Scientist: What is the target here, and what are we starting from?

Colleague: The target is a DUF4019 domain-containing protein from unclassified Pseudoalteromonas; the chain shown may be one domain of it. The binder is a 75-residue minibinder. Everything we discuss, structures and outcomes alike, is computed; none of it has been measured at the bench.

Target sequence: MKNTIPLLALSSLLLTACSPFNGSPEQVIDTFNSAAKAGDVKTAFSVVYDPKGRKTRKVANWSESKLQNAGKMLQKIHEQKTGNMTLNEKTCYLDAETIEAEGLPKEWGGACMYEYTLNDGSVKTIDFVYENDKWAMSFPF

Starting binder: MKKKKESEEEKEKKIEEILDKIVEILMELLKKKSKKNNGSPPKKSRFLRDDDEAIRIFIAAFDIFEPEVEEIMSQ

Predicted complex (target, then binder):
């Protein structure tokens, strides 16, 4: 009996590592910043909270030329604001009782506020909400 | 070949200048919106303070930038 199980297990781990990147606030902001650095507008907007999908559908219909130029704008703003962020503090509400007590929507399985110091020394709070089995973030600019 | 290279460098410089100006205007508009909302808590949840307007402003800036870039590149 040949022992191929270790190789298959490694392949399975690699596939698992490619699982949804919006499973935590940290994964969501990392996805946004990596996409912004690369000028990948579609990916960056895919993790921004858009419950009605109006902005995501608009971006999805952009031409390749428009996406590339929008990517240049995104890169420039990212370099100025979010390219080197320092997390100062985080506050999360992660259970239904706390969500209700804070007056938040019942469909939110979680809500977090992460305070950052940005590249220019300014302080910004980025919000995260868990809805429909994924985390999404507030627009960080 | 050198003339084409220099023309492309001039076009890229003009595009970068336009980009810088649009980014500056965009950041000012986003800053004004944030101050307006910061004056009082919104009626909605304190989370995600109506980001729709900020996202709309950001997308609109792309719609302004794109035609300017195309005009320069077509010269």
């Amino acid at each position: 009996m040949k022992n191929t199980i270790p190789l298959l297990a490694l392949s399975s781990l690699l596939l698992t590592a490619c699982s949804p990147f919006n499973g935590s606030p940290e994964q969501v902001i990392d996805t946004f910043n990596s996409a912004a650095k690369a000028g990948d507008v579609k990916t960056a907007f895919s993790v921004v909270y858009d419950p009605k999908g109006r902005k995501t559908r608009k971006v999805a219909n952009w031409s390749e030329s428009k996406l590339q130029n929008a990517g240049k704008m995104l890169q420039k703003i990212h370099e100025q604001k979010t390219g080197n962020m320092t997390l100062n503090e985080k506050t999360c509400y992660l259970d239904a009782e706390t969500i209700e007590a804070e007056g938040l929507p019942k469909e939110w399985g979680g809500a977090c506020m992460y305070e950052y110091t940005l590249n220019d020394g300014s302080v910004k709070t980025i919000d995260f909400v868990y809805e429909n089995d994924k985390w999404a973030m507030s627009f960080p600019f | 070949m050198k003339k084409k290279k220099e023309s492309e460098e001039e076009k890229e410089k003009k595009i970068e200048e336009i980009l810088d100006k649009i980014v500056e205007i965009l950041m000012e508009l986003l800053k004004k919106k944030s101050k307006k909302n910061n004056g009082s808590p919104p009626k909605k949840s304190r989370f995600l303070r109506d980001d729709d307007e900020a996202i709309r402003i950001f997308i609109a800036a792309f719609d302004i930038f794109e035609p300017e870039v195309e005009e320069i590149m077509s010269q």

Scientist: What does the site look like?

Colleague: It mixes grease and charge. Binder helix 1 lies along a target helix carrying Lys72, Met73, Lys76 and Ile77. Binder helix 2 crosses from target Lys66 and Trp62, past Phe45, Lys55 and Phe139, to a patch around Trp108, Met113 and Asp127. Lysines dominate the helical side, while acids such as Glu102 and Asp127 sit near the far end.

Scientist: Trial 1 is M27T/F47Y/E66D. In the starting design, Met27 meets target Ile77 and Lys81, Phe47 fills the Trp108 patch, and Glu66 lies against Lys66. What happens?

Colleague: The variant is expected to be a weaker binder, so the baseline stays as it was. The model finds no dependable placement for it, so there are no new contacts to read and no single change to blame.

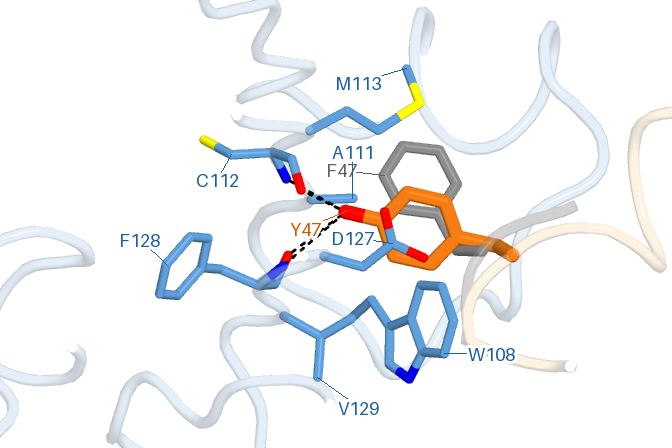
F47Y with target Trp108, Met113 and Asp127 among the residues drawn; the old side chain is gray, the new one orange and the target blue. Only one of the repeated predictions is pictured each time, with dashes for its possible hydrogen bonds; the discussion ignores those that don't recur across predictions.

Scientist: Trial 2 is D51N alone. Asp51, in helix 2, touches target Ser138 and Phe139, and its side chain hydrogen-bonds to the backbone of Phe139.

Colleague: This one is expected to be a stronger binder, and D51N is carried forward as the new baseline. Asn51 keeps the bond to the Phe139 backbone, adds one to the backbone of Tyr49, and still rests on Ser138. Probably a neutral polar side chain suits this stretch of backbone better than a charged one.

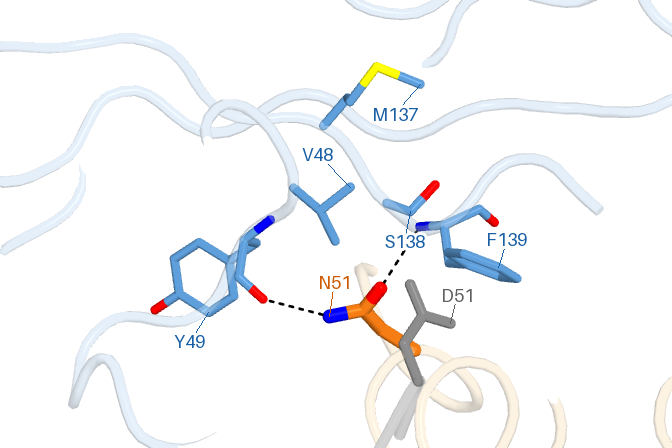
D51N beside target Val48, Tyr49, Ser138 and Phe139.

Scientist: Trial 3 is K43F/F65Y/E66D. Lys43, in the loop, lies against target Met113, Phe65 against Asn69, and Glu66 against Lys66.

Colleague: The triple variant is expected to be a much weaker binder, and the baseline holds. Again the model cannot settle on a placement, so the contacts offer no explanation.

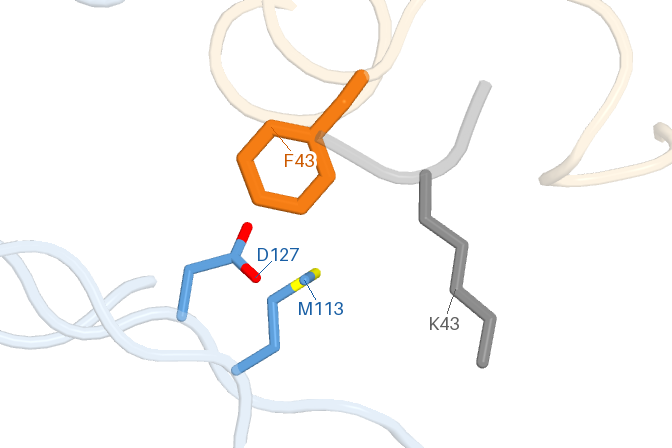
K43F laid onto the earlier design's pose, with target Met113 and Asp127.

Scientist: Trial 4 is L19N/K44G/F47I. Leu19 covers target Lys72, Met73 and Lys76; Lys44 reaches Glu102; Phe47 spans Tyr93, Leu104, Trp108, Ala111, Cys112, Met113 and Asp127.

Colleague: It is expected to be a weaker binder, so nothing carries over. Asn19 makes a hydrogen bond to target Asn69 but loses its former contacts. Gly44 only grazes the surface, and Ile47 keeps just Trp108 and Asp127. One likely factor is that glycine has no side chain to offer an acidic neighbour, though the three changes can't be separated.

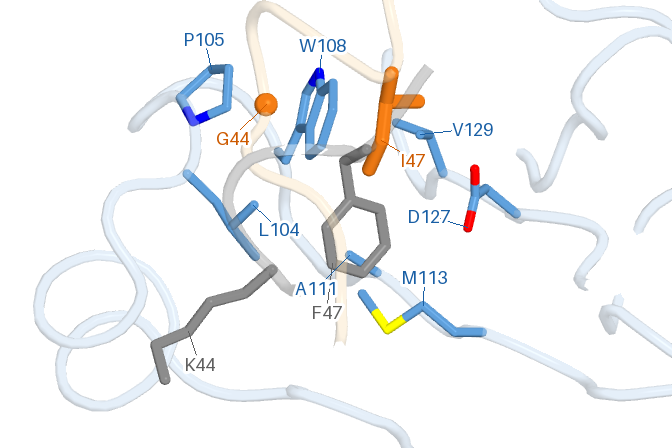
F47I and K44G with target Leu104, Pro105, Trp108 and Asp127 among the residues drawn.

Scientist: Trial 5 is N51I/F58I/V69N. Asn51 holds the two backbone bonds, Phe58 sits among target Phe45, Met73, Ile77 and Phe139, and Val69 has only a faint contact with Asn69.

Colleague: That combination is expected to be a far weaker binder, and the baseline is kept. No reliable placement emerges. Isoleucine cannot make Asn51's side-chain hydrogen bonds, which may contribute, but the trial doesn't isolate it.

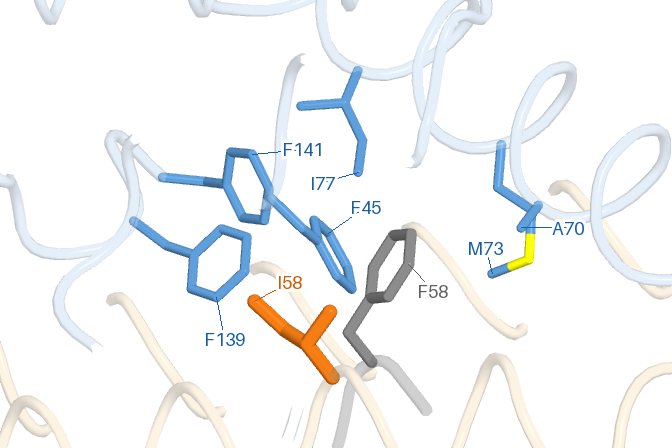
F58I with target Phe45, Met73, Ile77 and Phe139 among the residues drawn.

Scientist: Trial 6 is F47Q/I59G/E70F. Phe47 covers the Trp108 patch, Ile59 touches target Lys58, Val59 and Trp62, and Glu70 lightly meets Ser65.

Colleague: Here too the variant is expected to be a much weaker binder, and the baseline is unchanged. The model gives no trustworthy pose. Two greasy side chains are lost at once, a plausible cause, but that is inference.

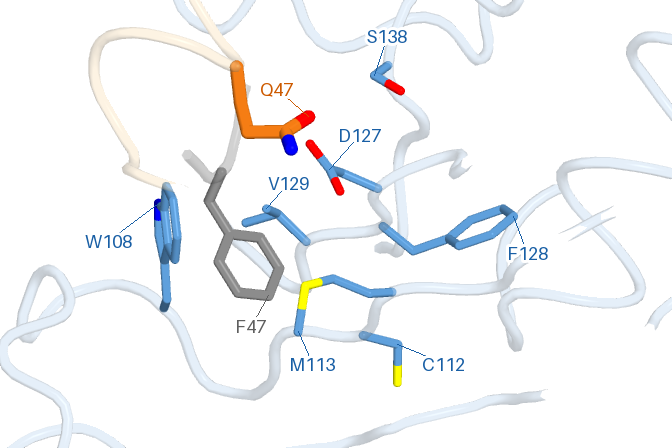
F47Q laid onto the earlier design's pose, with target Trp108, Met113 and Asp127 among the residues drawn.

Scientist: Trial 7 stays in helix 1: L19N/L26R/M27W. Leu19 covers Lys72, Met73 and Lys76, Leu26 touches Met73, and Met27 touches Ile77 and Lys81.

Colleague: Expect a far weaker binder; the baseline stands. Arg26 does find target Phe141, including a hydrogen bond to its backbone, but Asn19 and Trp27 hold no steady contact. The new bond apparently doesn't repay the lost hydrophobic cover.

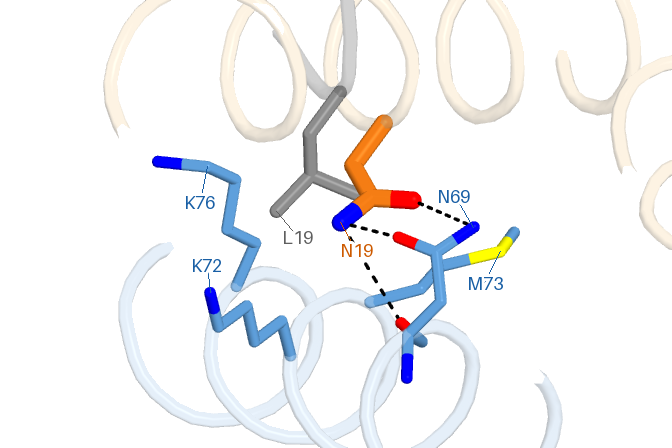
L19N with target Asn69, Lys72, Met73 and Lys76.

Scientist: Trial 8 is V23P, a single change. Val23 nestles against target Met73, Lys76 and Ile77 from the middle of helix 1.

Colleague: The proline variant is expected to be a weaker binder, so Val23 remains. Pro23 still meets Lys76 and Ile77 and adds Gln80, but loses Met73. Further along, Met27 and Leu30 lose their target contacts. Proline fits poorly inside a helix, so the likely harm is to the helix itself.

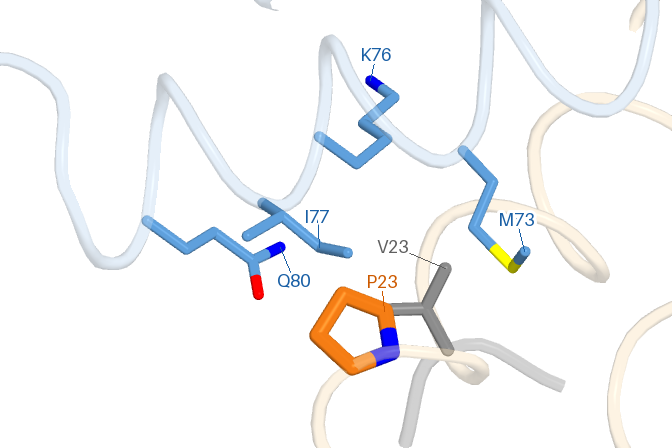
V23P with target Met73, Lys76, Ile77 and Gln80.

Scientist: Trial 9 is D20M/F47G/F65Y. Asp20 forms a salt bridge with target Lys76, Phe47 fills its patch, and Phe65 touches Asn69.

Colleague: It is expected to be a weaker binder, and the baseline carries on. Met20 shifts to Gln80, Gly47 keeps only a hydrogen bond from its own backbone to Asp127, and Tyr65 has no lasting contact. Losing both a charge pair and a large hydrophobic side chain probably matters, in unknown shares.

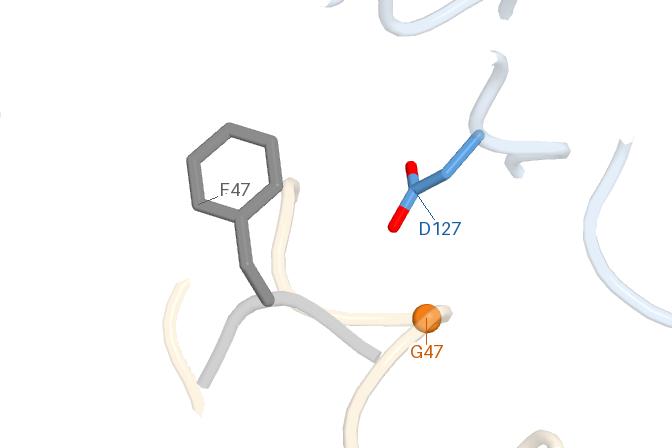
F47G at target Asp127, with the old binder laid onto the new pose.

Scientist: Trial 10 is L48Y/I55R/E66L. Leu48 touches Tyr49, Trp108, Asp127, Val129 and Ser138, and its backbone bonds to Asp127. Ile55 meets Val48, Lys55 and Phe139, and Glu66 meets Lys66.

Colleague: The prediction is a far weaker binder, so none of the three is kept. Yet Arg55 gains plenty: a salt bridge with target Asp50 and a hydrogen bond to the backbone of Tyr49. Tyr48, however, keeps only Tyr49, and Leu66 makes just faint contact. The arginine also sits against target Lys55, a like charge, which may offset some of its gains.

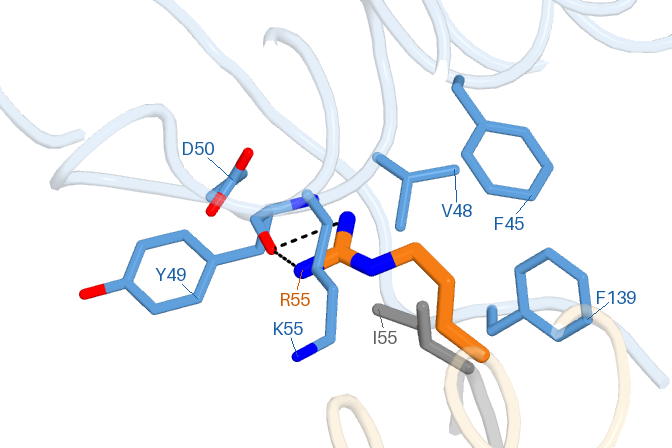
I55R with target Val48, Tyr49, Asp50 and Lys55 among the residues drawn.

Scientist: Trial 11 takes F47I by itself, against that same broad Phe47 contact with the Trp108 patch.

Colleague: It is expected to bind about as well as the baseline, which therefore stays. Ile47 still reaches Tyr93, Leu104, Trp108, Met113 and Asp127, giving up Ala111 and Cys112. The patch seems to want a hydrophobic side chain, not necessarily an aromatic one.

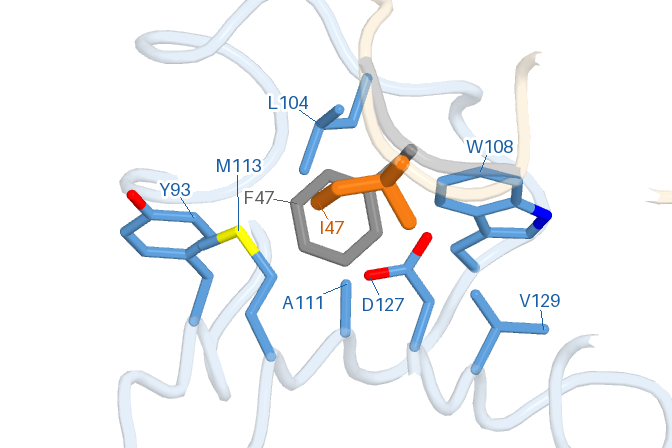
F47I with target Tyr93, Leu104, Trp108 and Met113 among the residues drawn.

Scientist: Trial 12 is E16W/L48M/E66A. Glu16 pairs with target Lys76, Leu48 has the contacts you described, and Glu66 lies on Lys66.

Colleague: This is expected to be a weaker binder, and the baseline is retained. Met48 does well, keeping the backbone bond to Asp127 and most neighbours. Trp16 covers Lys72 and Lys76 without a charge to pair, and Ala66 loses its contact. Removing two acids beside lysines is the likelier problem.

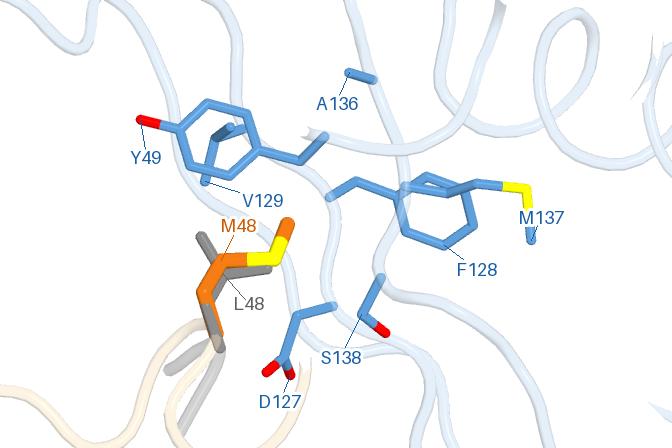
L48M with target Tyr49, Asp127, Val129 and Ser138 among the residues drawn.

Scientist: Trial 13 is D52E. Asp52 makes a salt bridge with target Lys55, and glutamate has the same charge.

Colleague: Even so, it is expected to be a much weaker binder, and Asp52 stays. The model loses any dependable placement. Charge can't explain that; the longer side chain might, but no contacts exist to show it.

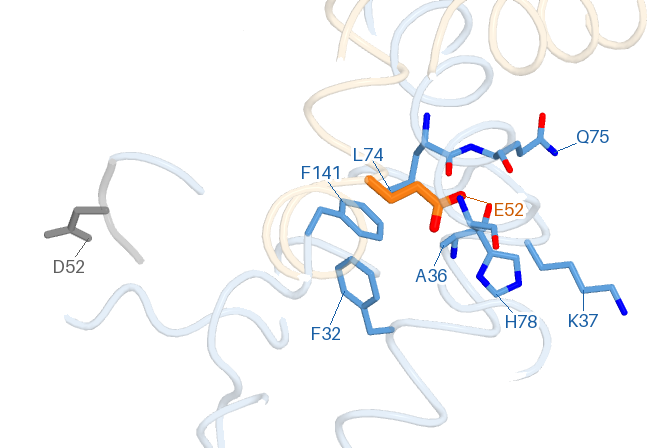
D52E laid onto the earlier design's pose, with target Leu74, Gln75, His78 and Phe141 among the residues drawn.

Scientist: Trial 14 is L19E. Leu19 sits over Met73 between two lysines, Lys72 and Lys76.

Colleague: The variant is expected to be a weaker binder, so leucine remains. Glu19 still touches both lysines, with no salt bridge seen, but Met73 is lost. A charged side chain is a poor partner for methionine.

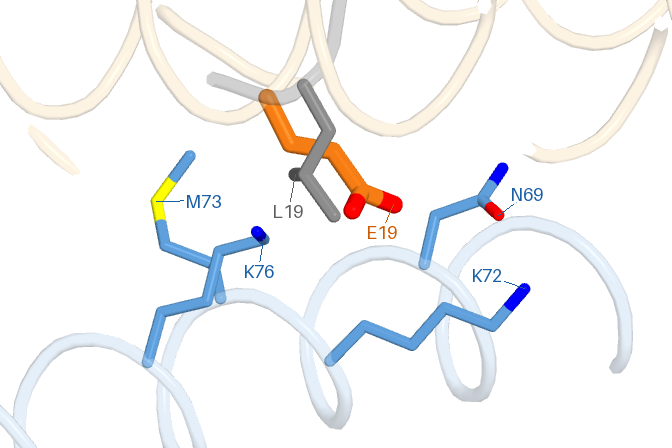
L19E with target Asn69, Lys72, Met73 and Lys76.

Scientist: Trial 15 puts asparagine there instead: L19N alone, with the same leucine contacts at stake.

Colleague: It too is expected to be a weaker binder, leaving the baseline alone. Asn19 has only slight contact with Met73 and Lys76. It is smaller and more polar than leucine, so it likely covers the methionine less well.

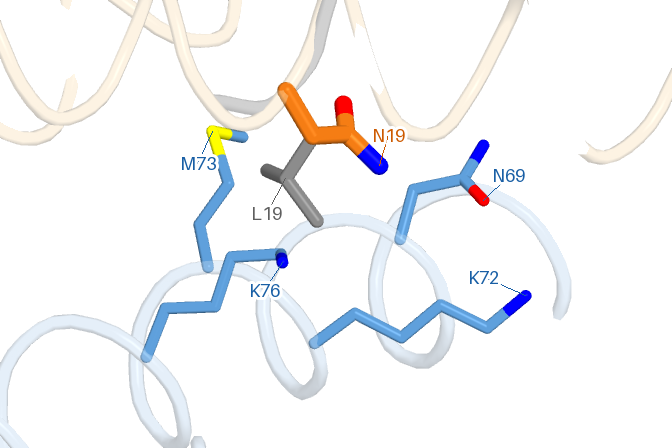
L19N alone, with target Asn69, Lys72, Met73 and Lys76.

Scientist: Trial 16 is F47V, smaller again than isoleucine at the Trp108 patch.

Colleague: No real difference is expected in binding, and the baseline keeps Phe47. Val47 holds Leu104, Trp108, Met113 and Asp127. As with isoleucine, a compact hydrophobic side chain seems sufficient.

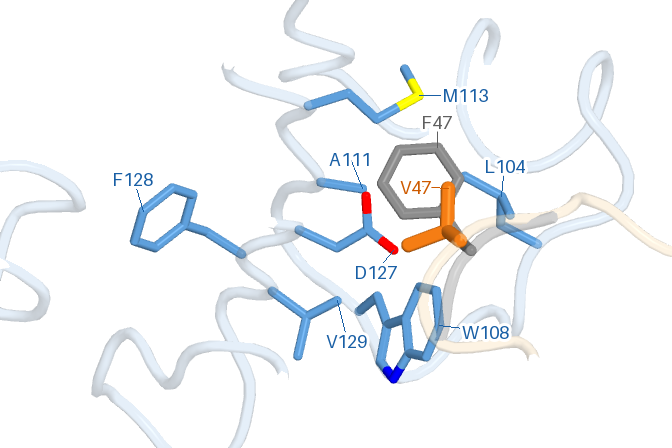
F47V with target Leu104, Trp108, Met113 and Asp127 among the residues drawn.

Scientist: Trial 17 is L26M/K43D/E70F. Leu26 touches target Met73, Lys43 touches Met113, and Glu70 lightly meets Ser65.

Colleague: It is expected to be a weaker binder, and the baseline persists. Met26 keeps Met73, Asp43 loses its contact, and Phe70 only skims Asn69. Asp43 also places a negative charge in the loop nearest the target's acidic end, a possible cause but not an isolated one.

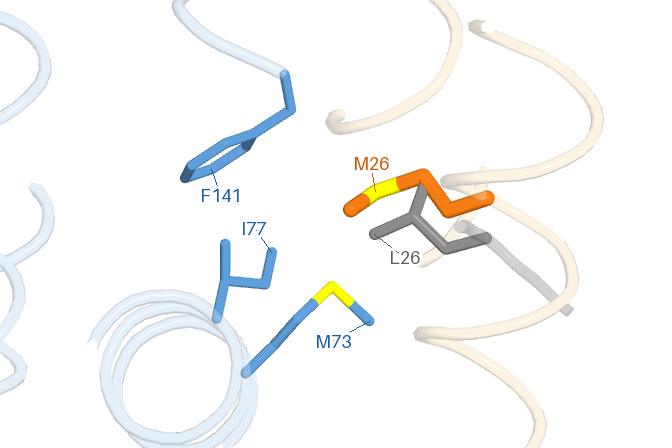
L26M with target Met73, Ile77 and Phe141.

Scientist: Trial 18 is L19N/F47I/F62A. Leu19 and Phe47 have their familiar contacts, and Phe62 lies against target Trp62, Lys66, Asn69, Ala70 and Met73.

Colleague: This is expected to be a far stronger binder, and all three changes join D51N in the new baseline. Asn19 now hydrogen-bonds to the backbone of Lys72 while touching Lys72 and Met73. Ile47 meets Tyr49, Trp108 and Asp127, and Ala62 keeps only Trp62. Binder Pro42 gains Trp108 and Met113. Alone, L19N looks worse and F47I neutral, so the gain comes from F62A or from the combination; F62A is never tried alone. Perhaps the smaller side chains let the helices settle differently, but the contacts don't prove it.

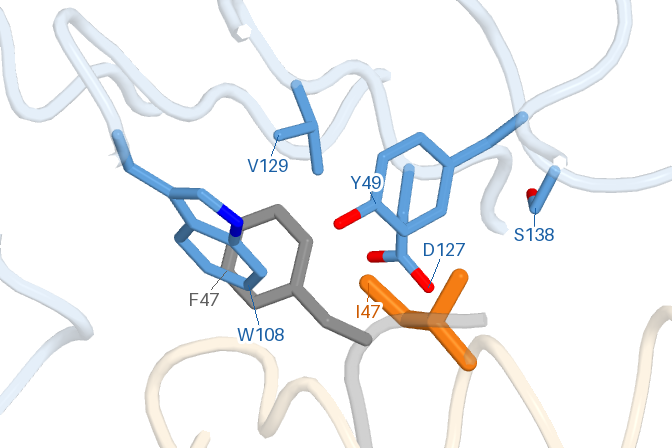
F47I with target Tyr49, Trp108 and Asp127 among the residues drawn, the old binder laid onto the new pose.

Scientist: So which design ends up on top?

Colleague: That last one: the start plus L19N, F47I, D51N and F62A. It is expected to be a far stronger binder than the starting design, with a confidently predicted interface.

Final binder: MKKKKESEEEKEKKIEEINDKIVEILMELLKKKSKKNNGSPPKKSRILRDNDEAIRIFIAAADIFEPEVEEIMSQ

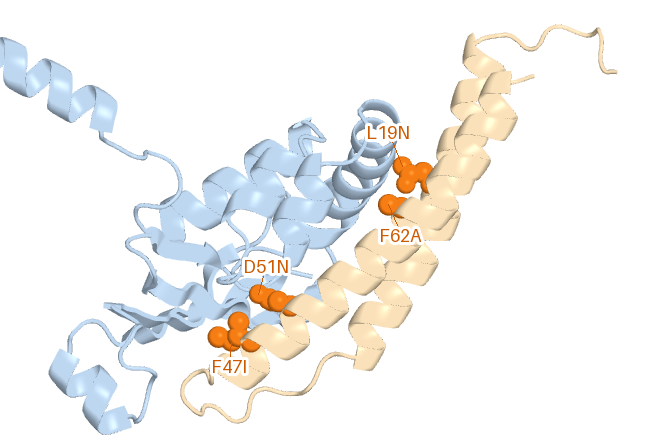
The whole final complex, target pale blue and binder pale orange, with the side chains that differ from the start as orange spheres.

Scientist: What does this target want from a binder, then?

Colleague: The predictions favor a hydrophobic side chain at position 47, facing Trp108: phenylalanine, isoleucine and valine score alike, while tyrosine, glutamine and glycine appear only in weaker combinations. Position 51 favors asparagine, bonding to the backbone of Tyr49 and Phe139. Position 52 favors aspartate for Lys55, and glutamate is no substitute.

In helix 1, Val23 should stay, and proline should be avoided. Position 19 depends on its surroundings: leucine beats asparagine and glutamate in single changes, yet asparagine belongs to the best combination. Position 62 accepts alanine in that same combination, its own share unknown.

The rest is less certain, because those positions changed only in groups. It seems prudent to keep Phe58 and Ile59 as grease, Glu16, Asp20 and Asp63 opposite the target's lysines, and Lys44 and Arg46 near its acids.